# Side-chain requirements of a minibinder for Ostrinia pheromone binding protein 3

A surface that mixes nonpolar and charged side chains poses a double problem: a binder must shield the former from water without burying the latter unpaired. The largely helical site studied here, on pheromone binding protein 3 from Ostrinia, was such a surface.

Target sequence: MWLPKTLVVMAVMSSMSVVVHSSQTVMREMTRNFIKAYEVCAKEYNLPEATGSELINFWKEGHELTTREAGCAILCMSTKLNLLDVQGSVHRGNTVEFAKHHGSDDAMAHQVVDILHACEKATPNEDKCMLALSIAMCFKAEIHKLDWAPNHELMFEELVSDMWNS

Starting sequence of the 77-residue minibinder: NPMTPIEQIKEILRQLAEVLKKMIAKLKAAEEKDEEKLKKAEDLLKEVEEVKASDDDEDSLHMKEYLFLMKYLDLWQ

Each trial applied one or more swaps to the current lead, meaning the best design to that point. All structures and binding effects were computed, and none was measured.

## 1. Positions 15 and 74

With Q to F at position 15 and D to N at position 74, the binder's predicted hold on the target loosened. In the starting design, Q15 on helix 1 had hydrogen bonded to and rested against target W164, while D74 on helix 3 had formed a salt bridge with target K36. The swaps removed the polar amide and the negative charge behind those bonds. The variant could not be placed reliably, and the effects of its two swaps could not be separated.

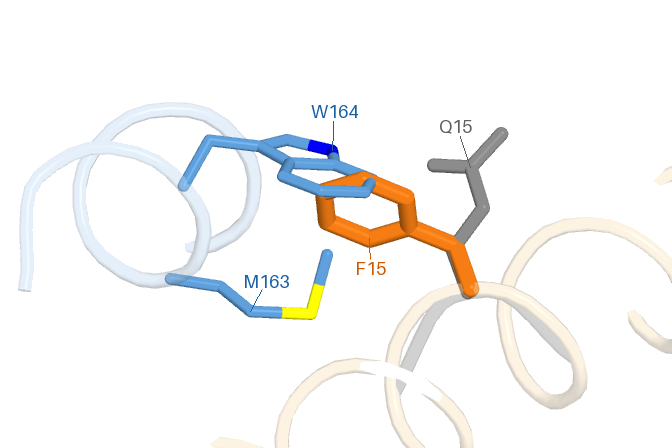
Q to F at position 15, overlaid on the earlier pose, with the old side chain in gray, the new one in orange, and target M163 and W164 in blue. In every panel, a dashed line is a polar contact in that particular model; the description keeps to bonds found in a majority of the models.

## 2. Position 72

In the model, Y to Q at position 72 rendered the binder far less sticky toward the target. Binder Y72 had lain against target M163 and S166 and hydrogen bonded to the latter. No dependable complex emerged for the variant. Glutamine can still form hydrogen bonds, so the loss of the ring's broad surface and reach was the likelier cause.

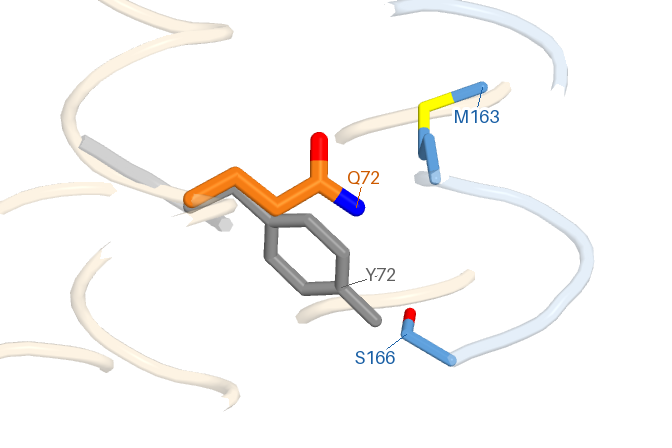
Y to Q at position 72, overlaid on the earlier pose beside target M163 and S166.

## 3. Position 15

The single swap of Q to F at position 15 was predicted to weaken binding. Although the variant's placement was again uncertain, this swap evidently carried a cost without any change at binder position 74. An aromatic neighbour for target W164 was apparently no substitute for the glutamine's hydrogen bond.

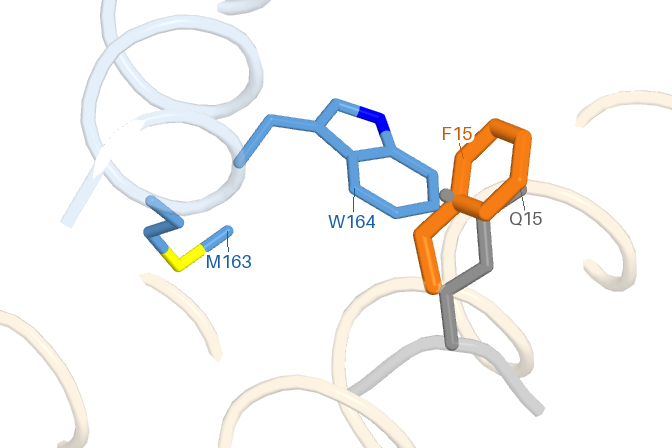
Q to F at position 15, near target M163 and W164.

## 4. Positions 65 and 74

With E to Q at position 65 and D to E at position 74, computed affinity declined sharply relative to the current lead. Binder E65 had only grazed target F156, whereas binder D74 had paired with target K36. The longer acid may have fitted that pairing poorly, but no reliable complex was obtained, and the earlier contacts did not explain so large a loss from two conservative swaps.

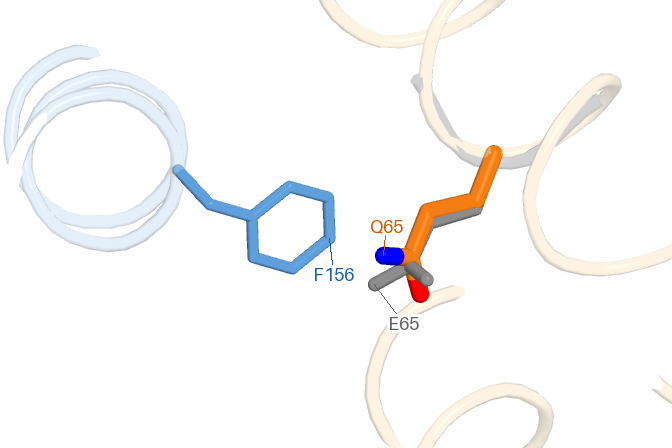
E to Q at position 65, overlaid on the earlier pose beside target F156.

## 5. Positions 62 and 70

With H to F at position 62 and M to Y at position 70, the modelled hold loosened. Binder H62 had contacted target I56, and binder M70 had lain along target R32 and K36. A rigid ring may have fitted between these long side chains less readily than flexible methionine. The variant's geometry remained unresolved, however, and either swap could have been responsible.

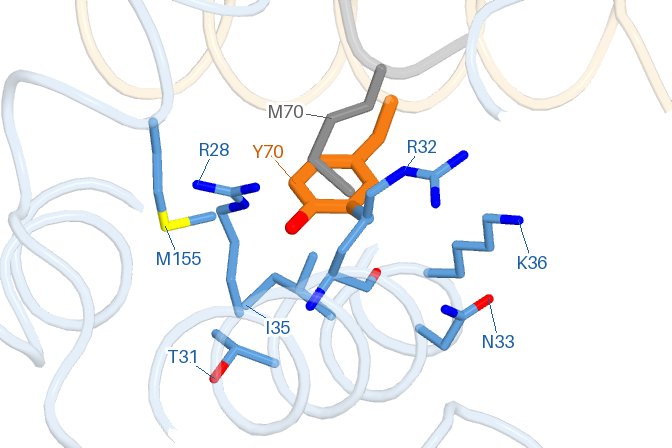
M to Y at position 70, among target residues including R32, I35, K36 and M155.

## 6. Position 19

V to K at position 19 rendered the binder far stickier in the prediction. Like the valine, the lysine packed against target M163 and W164, but it also hydrogen bonded to the backbone of target W164 and S166. Lysine probably suited this helix end because its hydrocarbon stem preserved the packing while its amino group reached exposed carbonyl oxygens.

Elsewhere, binder K64 gained a salt bridge with target E49, and binder L67 replaced M63 against target Y38. Some packing was lost, including that of binder Y66 against target I35. This variant became the current lead.

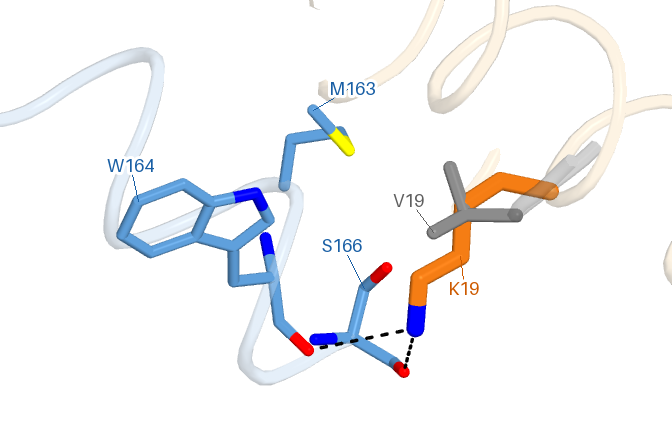
V to K at position 19, beside target M163, W164 and S166.

## 7. Positions 15 and 72

Q to I at position 15, together with Y to E at position 72, was predicted to weaken binding greatly. The isoleucine contacted target M163 and W164 but gave up the hydrogen bond to W164. The glutamate kept a hydrogen bond to target S166 but lost the tyrosine's packing against that residue and target M163. Binder E65 and L69 also lost packing against target F156. Neither swap was isolated, although the result agreed with the earlier single swaps at both positions.

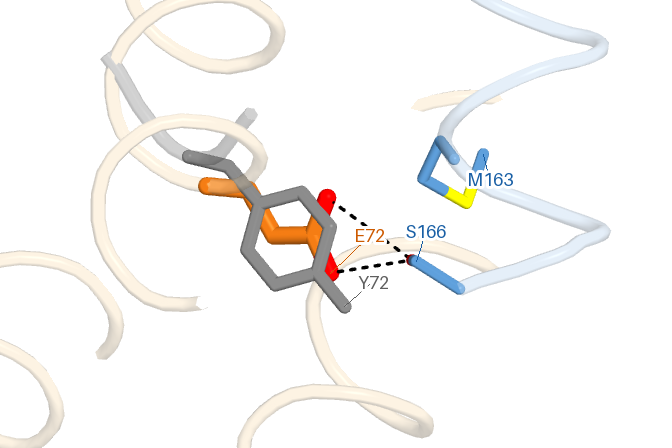
Y to E at position 72, near target M163 and S166.

## 8. Positions 63 and 69

In silico, M to N at position 63 with L to F at position 69 left affinity far below that of the current lead. Binder M63 had spanned target E49, G52, S53 and I56, while binder L69 had nestled among target F156, L159 and M163. The variant had no trustworthy placement. Asparagine may have been too short and polar for the first patch, phenylalanine too bulky for the second, or both.

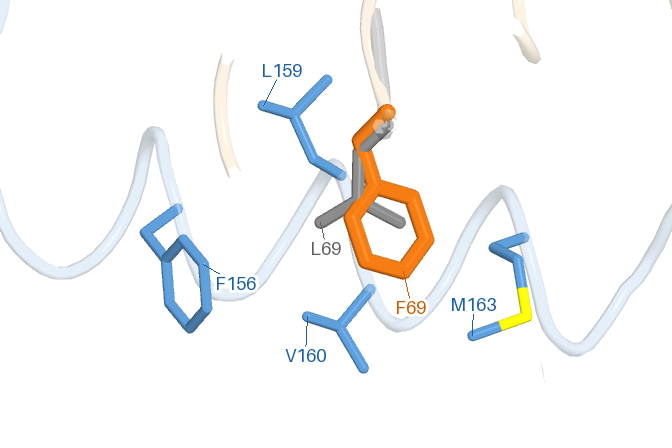
L to F at position 69, overlaid on the earlier pose among target F156, L159, V160 and M163.

## 9. Positions 62 and 69

With H to F at position 62 and L to H at position 69, the predicted hold loosened severely. Both original side chains had contacted target F156, and their replacements could not be located with confidence. Burying a polar imidazole in the leucine's nonpolar surroundings was plausibly costly, although the phenylalanine, now present in two weaker predictions, may have contributed.

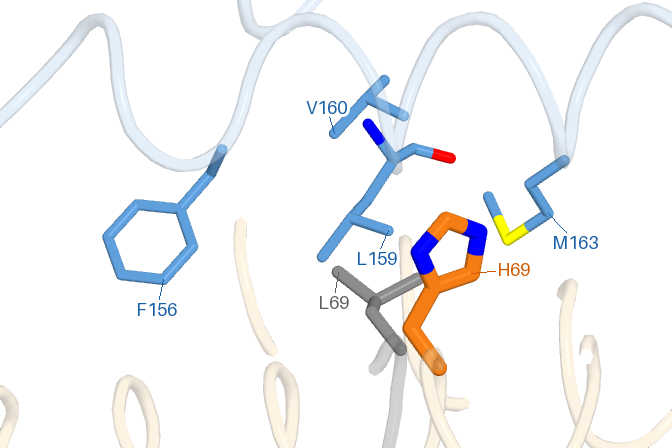
L to H at position 69, among target F156, L159, V160 and M163.

## 10. Positions 12, 67 and 76

I to L at position 12, L to V at position 67 and W to N at position 76 together made the modelled binder less sticky. Binder L12 kept the contact with target V160 and added one with F156. The shorter V67, however, no longer reached target Y38 and only skimmed E39, while binder N76 scarcely met target S166. Binder H62 also lost its packing against target F156. The losses may have outweighed the gains, but no single swap could be blamed.

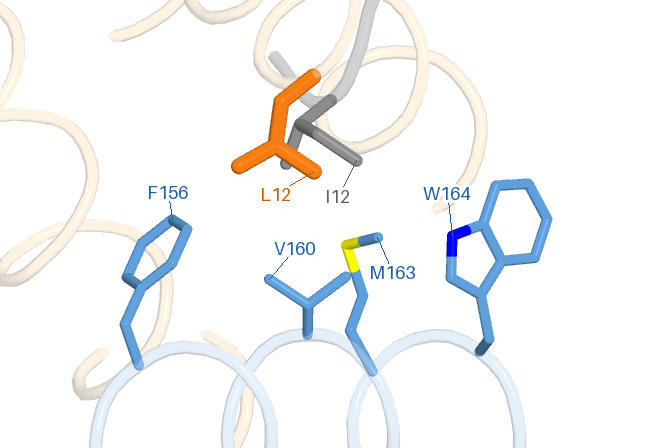
I to L at position 12, near target F156, V160, M163 and W164.

## 11. Position 69

L to I at position 69 was predicted to leave binding about unchanged. Isoleucine retained the contacts with target L159 and M163 but not F156, and binder L73 lost its packing against target L159. The position thus appeared to tolerate a different shape when size and hydrophobicity were preserved. The current lead kept its leucine.

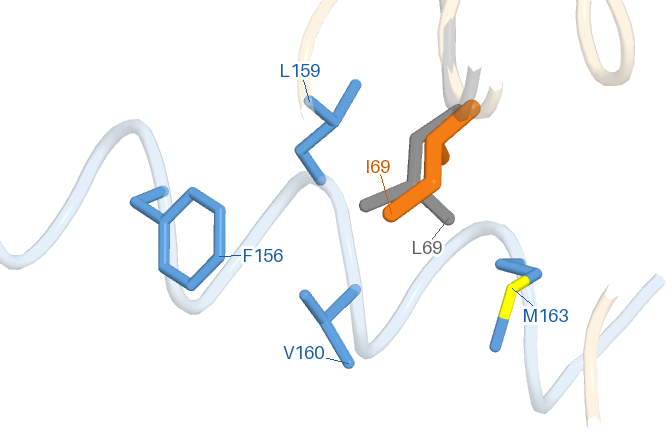
L to I at position 69, among target F156, L159, V160 and M163.

## 12. Positions 60 and 76

With S to T at position 60 and W to A at position 76, computed affinity improved over the current lead. Binder S60 had hydrogen bonded to target E49, whereas the threonine only brushed target E49 and S53. The alanine gave up most of the tryptophan's contact with target S166, and binder D56 came near the like charge of target E49. These contacts did not account for the gain. Both swaps were carried forward.

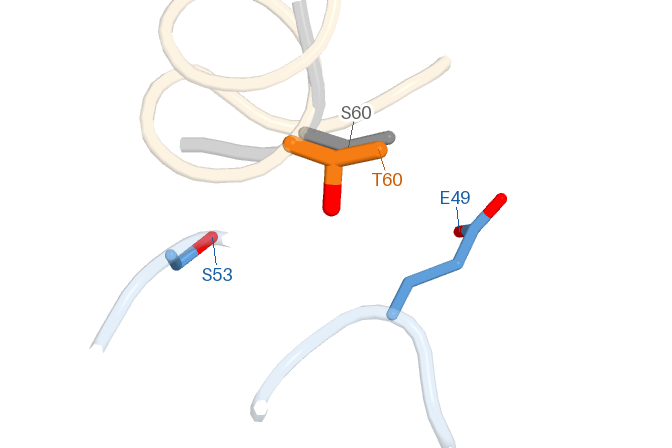
S to T at position 60, near target E49 and S53.

## 13. Positions 50, 65 and 70

With E to A at position 50, E to A at position 65 and M to L at position 70, the predicted hold tightened. Binder position 50 made no persistent target contact in either form. Binder A65 settled against target F156, where the glutamate had merely grazed target V160. Binder L70 kept the methionine's contacts with target R32, I35 and L159 and added K36.

On helix 1, binder I12, Q15 and L16 gained packing against target F156, W164 and M163, respectively. Removing a charge beside the nonpolar patch may have allowed a closer fit, although individual contributions were unresolved. All three swaps entered the current lead.

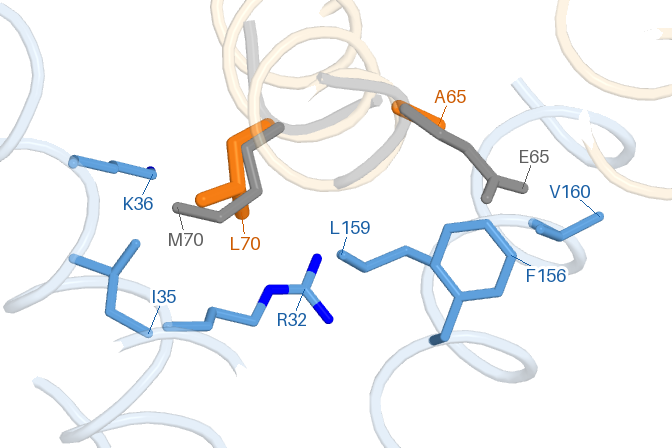
M to L at position 70 and E to A at position 65, with target R32, I35, K36, F156, L159 and V160.

## 14. Position 62

H to T at position 62 rendered the binder less sticky in the model. The histidine ring had rested against target F156, which threonine hardly reached. The smaller side chain probably left that aromatic surface less well covered.

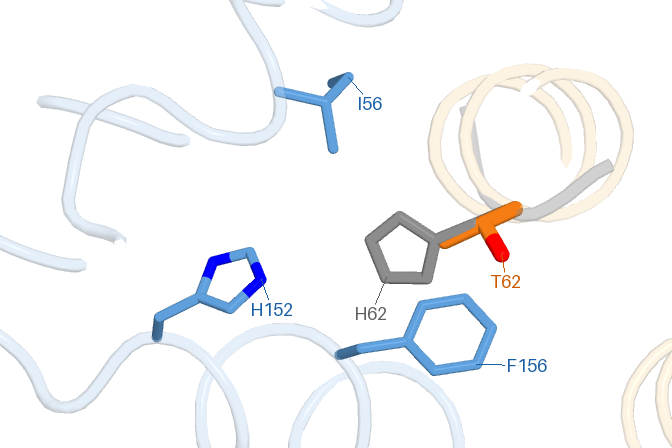
H to T at position 62, near target I56, H152 and F156.

## 15. Position 12

I to F at position 12 was predicted to weaken binding greatly. The ring kept the isoleucine's contacts with target F156 and V160 and added M163, and new contacts appeared around target S53 and I56. However, binder Q15 lost its hydrogen bond to target W164, and binder K19 lost its bond to that residue's backbone. The larger side chain may have displaced helix 1 at a cost that extra packing could not repay.

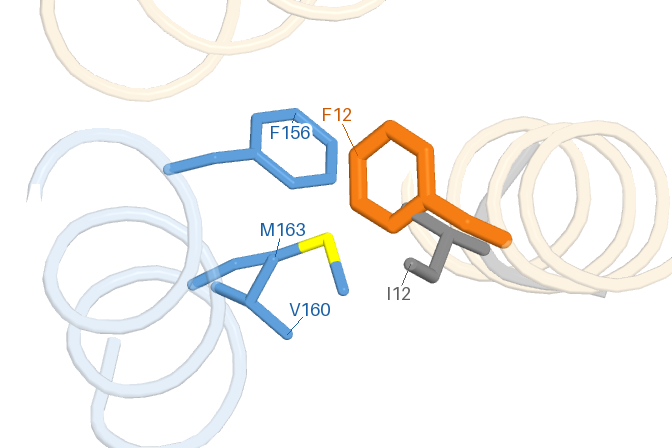
I to F at position 12, beside target F156, V160 and M163.

## 16. Position 76

In silico, A to L at position 76 gave an affinity on par with the current lead. Leucine packed against target S166, which alanine had only brushed, while binder Q15 and K19 lost packing against target W164. These changes may have cancelled or simply mattered little. The alanine was retained.

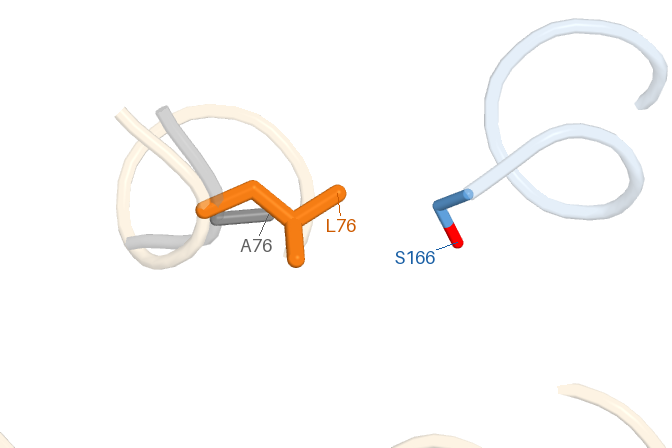
A to L at position 76, beside target S166.

## The final design and the preferences of the site

The best design overall came from trial 13 and was predicted to bind far better than the start. It carried V to K at position 19, E to A at positions 50 and 65, S to T at position 60, M to L at position 70 and W to A at position 76.

Final sequence: NPMTPIEQIKEILRQLAEKLKKMIAKLKAAEEKDEEKLKKAEDLLKEVEAVKASDDDEDTLHMKAYLFLLKYLDLAQ

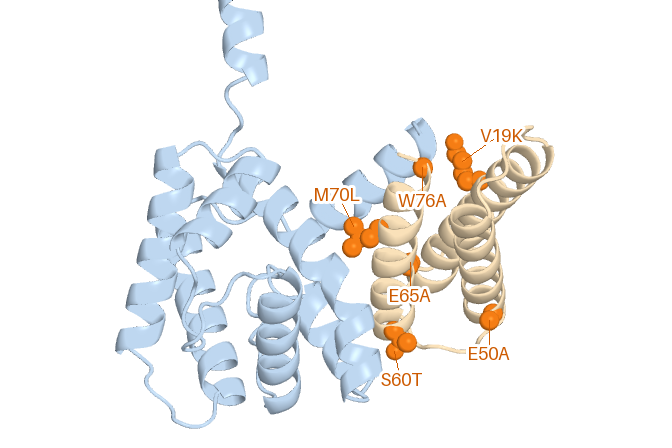
The final complex, with the target in pale blue, the binder in pale orange, and side chains that differ from the start as orange spheres.

The predictions favored medium-sized aliphatic side chains at binder positions 12 and 69, over the nonpolar strip formed by target F156, L159, V160 and M163. Around them, histidine at position 62 and tyrosine at position 72 outperformed replacements that lacked a ring. Binder A65 and L70 also met this strip, although they were favored only as part of a group. Binder M63 and Y66 extended the packing to target I56, and binder K64, K71 and D74 paired with target E49, E39 and K36, respectively; none of these was tested alone.

Near the target's C-terminus, the predictions favored side chains that could both pack and hydrogen bond: glutamine at binder position 15 and, most clearly, lysine at position 19. Position 76 needed no large side chain. They disfavored phenylalanine at positions 12 and 15 and, on the weaker evidence of paired swaps, a bulky or polar ring at position 69. Added hydrophobic bulk was best avoided where it cost the hydrogen bonds to target W164.